The binder covers a patch of the bacterial toxin RelG made up of the N-terminal strand and the helical surface that follows it. The binder is a 122-residue nanobody whose CDR3 runs along the strand while its CDR2 rests against the helices. All structures and effects on binding described here are computed, not measured.

Target sequence: MFQVIYTAKALKSLSKLDKTQARLIVAWIEKNLVNSSNPRFTGKNIKGDLADWRYRVGNYRILCHIIDQTITIEVVNIGHRKDIYK

Starting binder sequence: QWQLVESGGGLVQAGGSLRLSCTASGFTLSDLSTGWYRQTAGNEREWVAAILSIGVELYADSVKGRFTISRDNAKNTVYLQMNSLKPEDTAVYYCAASEEFSARNERVYDYWGQGTPVTVSS

In silico complex, binder last:
Amino acid sequence: MFQVIYTAKALKSLSKLDKTQARLIVAWIEKNLVNSSNPRFTGKNIKGDLADWRYRVGNYRILCHIIDQTITIEVVNIGHRKDIYK
Amino acid sequence: QWQLVESGGGLVQAGGSLRLSCTASGFTLSDLSTGWYRQTAGNEREWVAAILSIGVELYADSVKGRFTISRDNAKNTVYLQMNSLKPEDTAVYYCAASEEFSARNERVYDYWGQGTPVTVSS
């Protein structure tokens, strides 16, 4: 079962969003990623310096580093699809 | 030197209420995520509730609807209001704080309190 860590950067990114949207994104992560057995069942592999996987919640993207050795999903950034890859 | 101190624990009858406090000195809680954990003898520490740095509140299923977490930035204090207490809530309660957040990975937390015991009698 995978655990989830929100990095300080991810929490800072969430702080810049509308609070209602931030709550919905956190709720999605808690429901779908925390205690997941197959975190790669949804989302897509990406080529990024900080992240190797991404999920979608509406127009927002959740960028993660999935670490099989420690059974961890590290949420490294969150943002609007048009801004997140910059 | 930093310090994170829990208070408000004690003995209470089932169905009763307690309010726990977690006060920081030497650092500021408003920029951090703060969580409450509890532990009974012989068991692993269990996550109870958290308030993330962004103000989002999260609760373990076992306490949803009964416990409420809140933060008072002026007092540098996080509270856990525990209502409708059950004997199963008997534990030592710890607060912890960190820049990162994880409900299940205790190793992310930079600051831990010493614990405050809560006993709920039937």
């Amino acid at each position: 079962m995978f655990q989830v860590i929100y990095t300080a950067k991810a929490l800072k990114s969430l702080s810049k969003l509308d609070k209602t949207q931030a709550r919905l994104i956190v709720a999605w992560i808690e429901k779908n990623l925390v205690n997941s057995s197959n975190p790669r069942f949804t989302g897509k592999n990406i080529k990024g310096d900080l992240a190797d996987w991404r999920y979608r919640v509406g127009n927002y993207r959740i960028l993660c580093h999935i670490i099989d050795q420690t059974i961890t999903i590290e949420v490294v950034n969150i943002g609007h699809r048009k801004d997140i890859y910059k | 030197q930093w310090q994170l101190v829990e208070s408000g624990g004690g003995l209470v009858q089932a169905g009763g209420s307690l309010r726990l406090s977690c006060t920081a000195s030497g650092f500021t809680l408003s920029d951090l995520s703060t969580g409450w954990y509890r532990q009974t003898a012989g068991n692993e520490r269990e996550w109870v509730a958290a308030i993330l740095s962004i103000g989002v509140e999260l609760y373990a299923d076992s306490v949803k609807g009964r416990f409420t977490i809140s933060r008072d930035n002026a007092k540098n204090t996080v509270y856990l209001q525990m209502n409708s207490l059950k004997p199963e809530d008997t534990a030592v309660y710890y607060c912890a704080a960190s820049e990162e957040f994880s409900a299940r990975n205790e190793r992310v937390y930079d600051y831990w309190g010493q614990g405050t015991p809560v006993t709920v009698s039937s």

Numbering is sequential along each chain, with no antibody scheme, and all mutations are in the binder. The starting design is the current lead until a mutant improves on it.

## Mutant 1: S53E+E100F

In the S53E+E100F variant, predicted recognition of the target is far poorer. Glu53 only grazes target Leu11 and Lys12. Phe100 removes a negative charge near target Glu74 and keeps contact with Thr7 but not Ile5, while binder Ile54 loses target Leu14. Either mutation could be responsible.

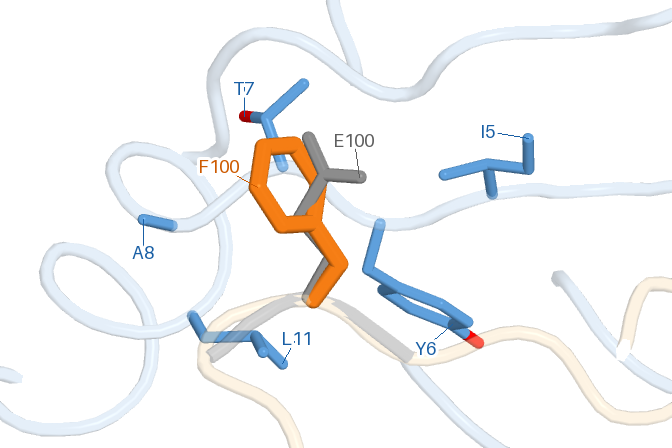
E100F near target Ile5, Tyr6 and Thr7, with the old side chain gray, the new one orange and target residues blue. Here and below, any dashes link polar atoms that lie close in one sampled model; the text counts only contacts that most of the models share.

## Mutant 2: L52M+V56I

Upon L52M+V56I, the complex is predicted to form more readily. Met52 lies against target Tyr6 and Val26, whereas leucine made only marginal contact. Ile56 adds target Ala22 to the existing contacts with Arg23 and Val26. The extra nonpolar contact may explain the gain, and both mutations are carried forward.

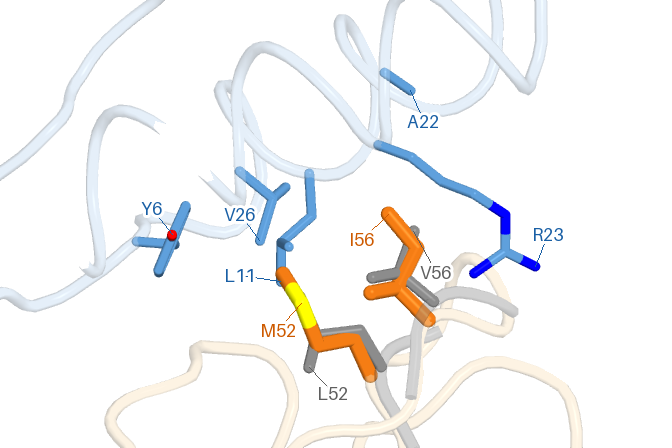
L52M and V56I near target Tyr6, Ala22, Arg23 and Val26.

## Mutant 3: M52L+E100Y

With M52L+E100Y, the modelled association seems to deteriorate. Leu52 gives up target Tyr6 and Val26, and Tyr100 retains target Thr7 but not Ile5. New contacts from binder Arg104 and Asn105 apparently do not compensate, and the current lead stands.

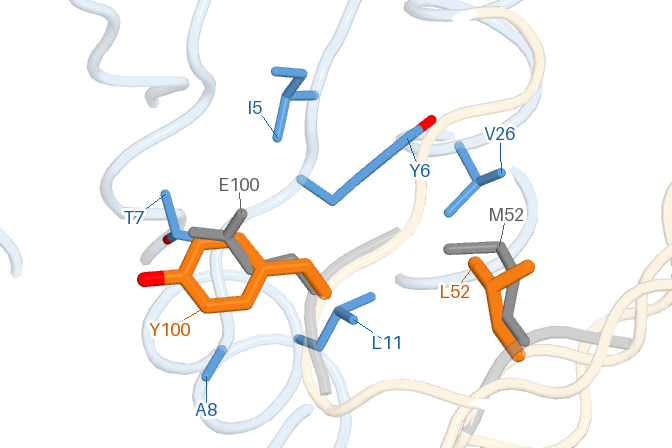
M52L and E100Y near target Ile5, Tyr6, Thr7 and Val26.

## Mutant 4: S33Y+S53R

After S33Y+S53R, the binder is expected to bind far more loosely. Both serines sit at the edge of target Leu11, where bulky replacements may not fit. The mutant cannot be placed reliably on the target, so its contacts are unknown.

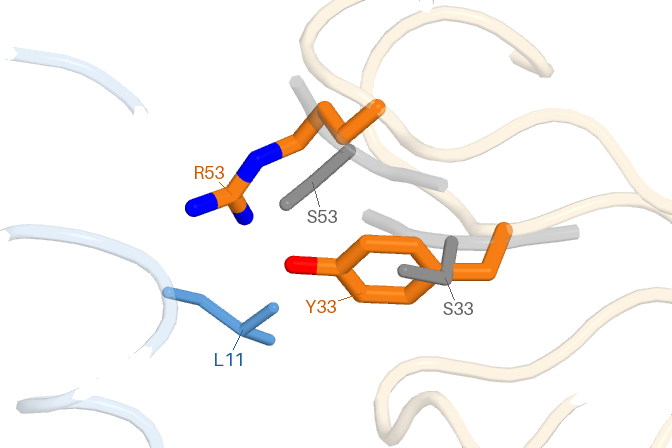
S33Y and S53R near target Leu11.

## Mutant 5: E100R+E106L

The E100R+E106L variant forms a tighter predicted complex than the current lead, and replaces it. Arg100 touches target Thr7, loses Ile5 and reverses the charge that sat near target Glu74. Binder Asn105 gains target Ile5. Better electrostatics is a plausible cause, although Leu106 may contribute even though neither it nor Glu106 makes lasting target contact.

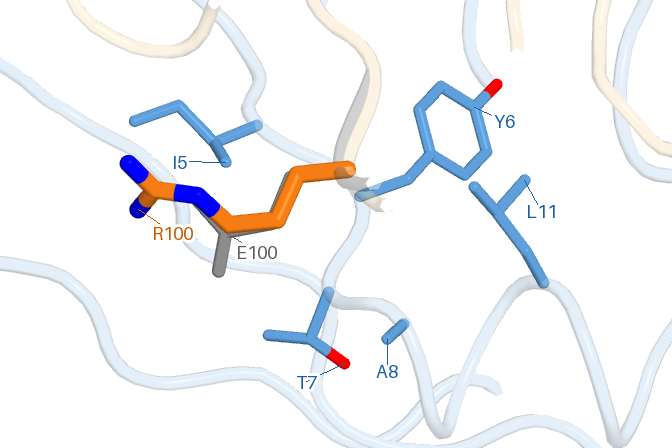
E100R near target Ile5, Tyr6 and Thr7.

## Mutant 6: M52V+R104T

In the M52V+R104T variant, predicted recognition is essentially intact. Val52 loses target Tyr6 and Val26, while the Thr104 backbone and binder Asn105 gain hydrogen bonds to target Gln3. These changes may cancel, and neither mutation is kept.

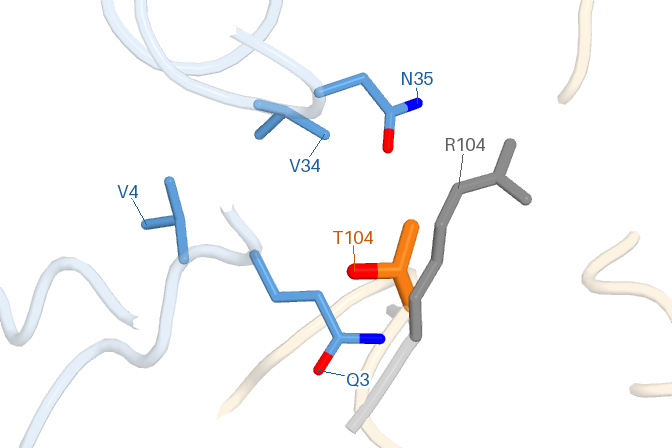
R104T near target Gln3, Val4, Val34 and Asn35.

## Mutant 7: G55Q+V108W

Upon G55Q+V108W, the modelled complex forms much less readily. Gln55, like glycine, skims target Lys19 and Arg23, and Trp108, like valine, meets target Ile5. Binder Glu57 even gains a salt bridge to target Arg23, so the contacts do not explain the loss. Glycine's backbone freedom or valine's small size may matter.

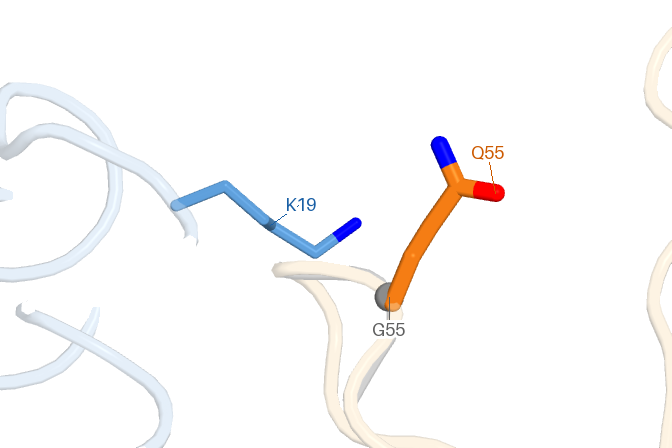
G55Q near target Lys19.

## Mutant 8: F101V+R104Y

With F101V+R104Y, the computed association appears to weaken. Val101 preserves the main-chain hydrogen bond and packing with target Tyr6 and adds Leu11. Tyr104 keeps target Gln3 and adds Val34. The contacts offer no clear cause, though losing the ring at 101 or the charge at 104 could be costly.

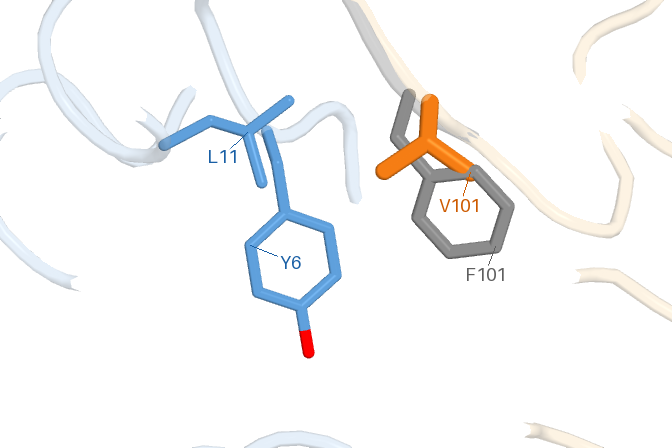
F101V near target Tyr6 and Leu11.

## Mutant 9: M52L+I54S

After M52L+I54S, the binder is predicted to bind tighter, and this mutant becomes the current lead. Ser54 keeps isoleucine's contacts with target Leu14 and Ser15 and adds backbone hydrogen bonds to Ser15 and Lys19, perhaps because a smaller side chain lets the loop approach the helix. Leu52 trades target Tyr6 and Val26 for Leu11, and binder Asn105 gains a hydrogen bond to target Gln3.

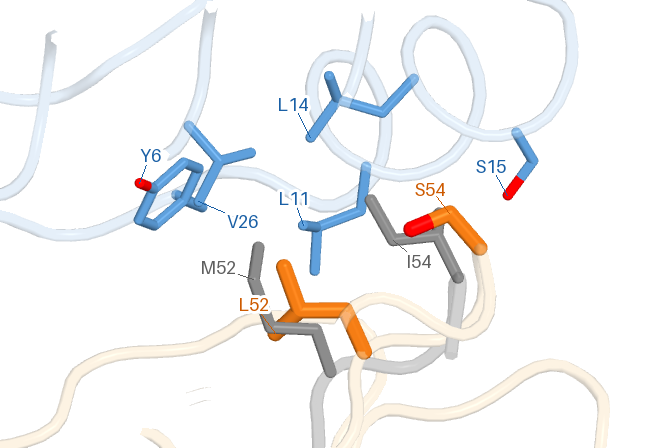
M52L and I54S near target Tyr6, Leu11, Leu14 and Ser15.

## Mutant 10: S53N+I56V

The S53N+I56V complex is predicted to be about as tight as that of the current lead, which is retained. Asn53 meets target Leu11 more fully than serine, and Val56 covers the same target residues as isoleucine. The added contact may offset a hydrogen bond lost between binder Ser54 and target Ser15.

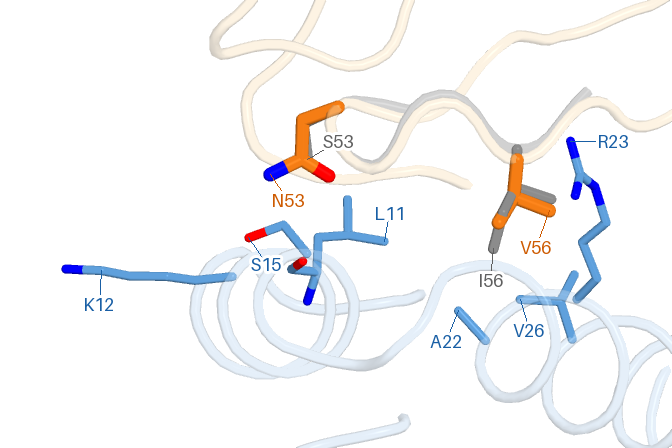
S53N and I56V near target Leu11, Ala22, Arg23 and Val26.

## Mutant 11: S33T+L58F

In the S33T+L58F variant, computed recognition is poorer. Thr33 still only brushes target Leu11, and Phe58 still rests on target Val26 and Glu30. However, binder Ser54 loses target Leu14 and its bond to Ser15, suggesting that added bulk shifts CDR2.

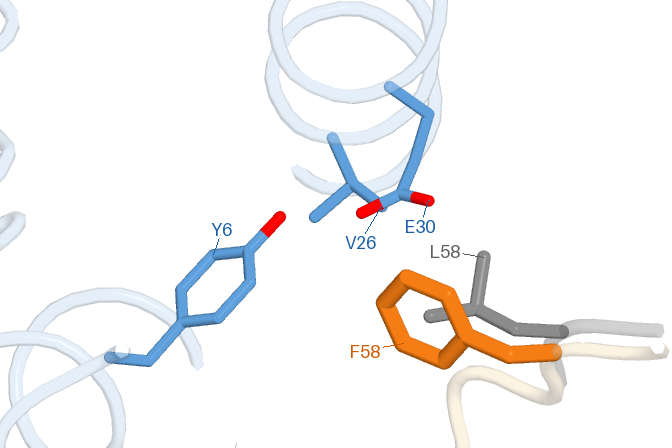
L58F near target Tyr6, Val26 and Glu30.

## Mutant 12: R100K+F101L

Upon R100K+F101L, the complex is expected to form far less readily. Binder Arg100 and Phe101 normally engage target Thr7 and Tyr6, but no dependable arrangement emerges for the mutant. Preserving only positive charge and hydrophobicity at this pair appears insufficient.

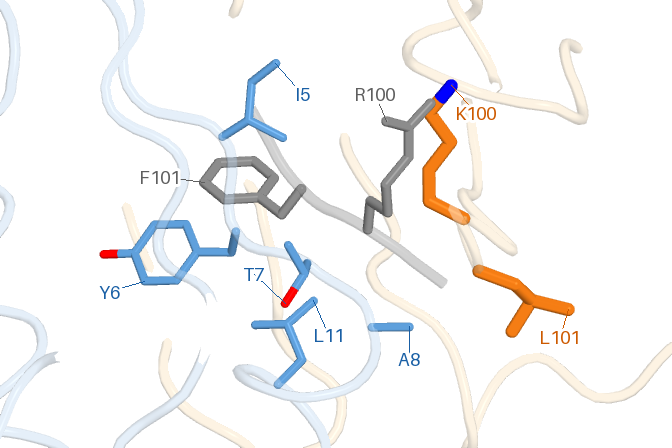
R100K and F101L, overlaid on the earlier design's pose, near target Ile5, Tyr6 and Thr7.

## Mutant 13: I56F+R100V

With I56F+R100V, the modelled association seems to deteriorate sharply. Phe56 loses target Ala22, and Val100 keeps target Thr7 but carries no charge. Binder Leu58 leaves target Val26, and hydrogen bonds to target Ser15 and Gln3 disappear. The rigid ring may crowd the helix.

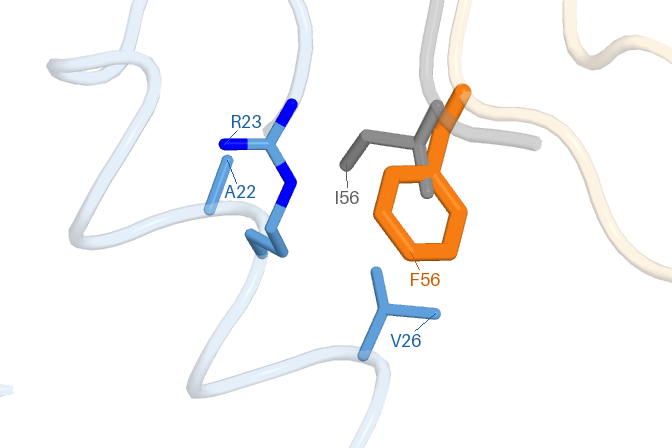
I56F near target Ala22, Arg23 and Val26.

## Mutant 14: I56L+R100F

After I56L+R100F, predicted binding is much looser. Both positions keep their target partners, but binder Ser54 loses its bond to target Ser15 and binder Arg104 no longer lies against target Gln3. Altered branching at 56 or lost charge at 100 could be the cause.

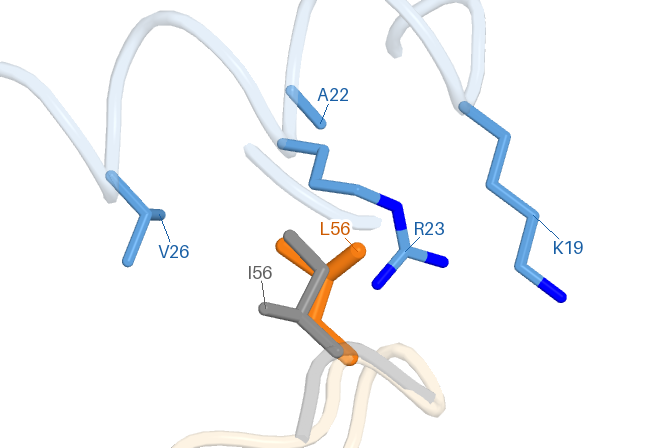
I56L near target Lys19, Ala22, Arg23 and Val26.

## Mutant 15: S33Y+N105Q

The S33Y+N105Q complex is computed to be far less tight than that of the current lead. Tyr33 makes no consistent contact, and the longer Gln105 keeps target Ile5 but loses asparagine's hydrogen bond to Gln3. Bonds to target Ser15 and Asn35 also vanish. Both mutants containing Tyr33 fare very poorly, though neither isolates it.

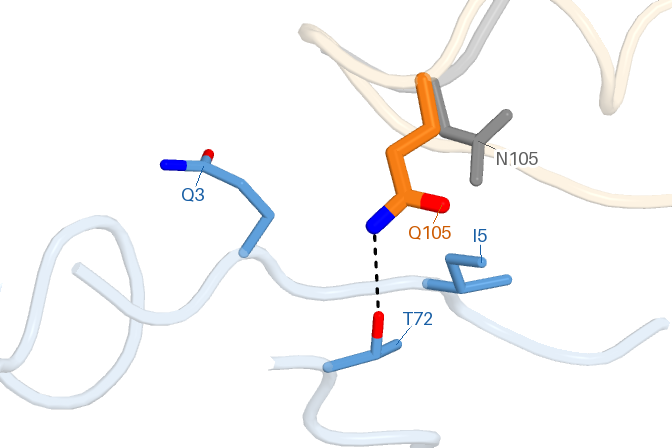
N105Q near target Gln3, Ile5 and Thr72.

## Mutant 16: S54I+I56W

In the S54I+I56W variant, predicted recognition is much poorer. Ile54 forfeits the backbone hydrogen bonds to target Ser15 and Lys19. Trp56 keeps isoleucine's partners, but binder Leu52 and Leu58 lose their packing, as though the large ring wedges CDR2 away.

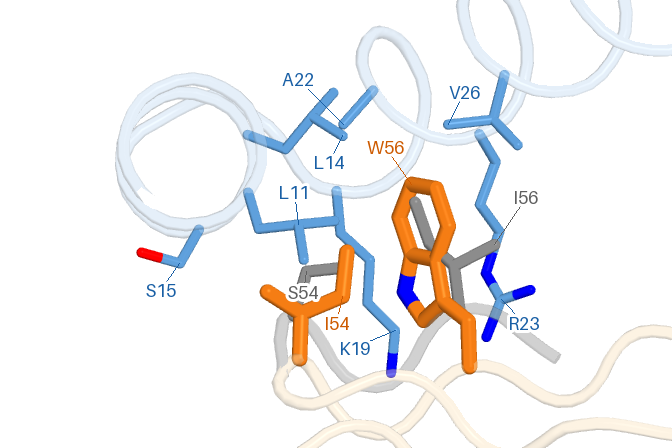
S54I and I56W near target Ser15, Lys19, Arg23 and Val26.

## The final design

The best design is mutant 9, which carries I54S+V56I+E100R+E106L, with position 52 back at leucine. It is predicted to bind far better than the starting design, and its interface is modelled with confidence.

Final binder sequence: QWQLVESGGGLVQAGGSLRLSCTASGFTLSDLSTGWYRQTAGNEREWVAAILSSGIELYADSVKGRFTISRDNAKNTVYLQMNSLKPEDTAVYYCAASERFSARNLRVYDYWGQGTPVTVSS

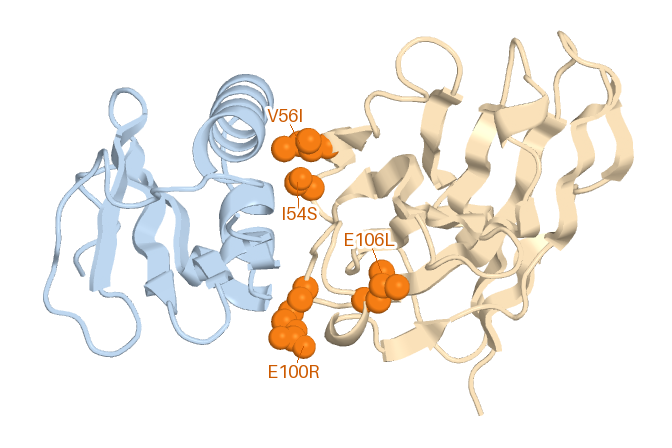
The final complex, with the target pale blue, the binder pale orange and side chains that differ from the start as orange spheres.

On the RelG helices, the predictions favor a compact CDR2. Binder Leu52 meets target Leu11, and the small Ser54 bonds through its backbone to target Ser15 and Lys19. A β-branched isoleucine or valine at 56 covers target Ala22, Arg23 and Val26, while binder Leu58 rests on target Val26 and Glu30.

Along the strand, they favor binder Arg100 beside target Thr7 and the aromatic Phe101 paired with the backbone of target Tyr6. The binder's polar Ser102, Arg104 and Asn105 supply hydrogen bonds to target Val4, Met1, Asn35 and Gln3, and its small, nonpolar Val108 covers target Ile5.

Because mutations come in pairs, individual preferences remain inferences. With that limit, the predictions argue against aromatic residues at binder positions 33, 56, 58, 100 and 108, long charged side chains at 53, and glutamine at 55 or 105.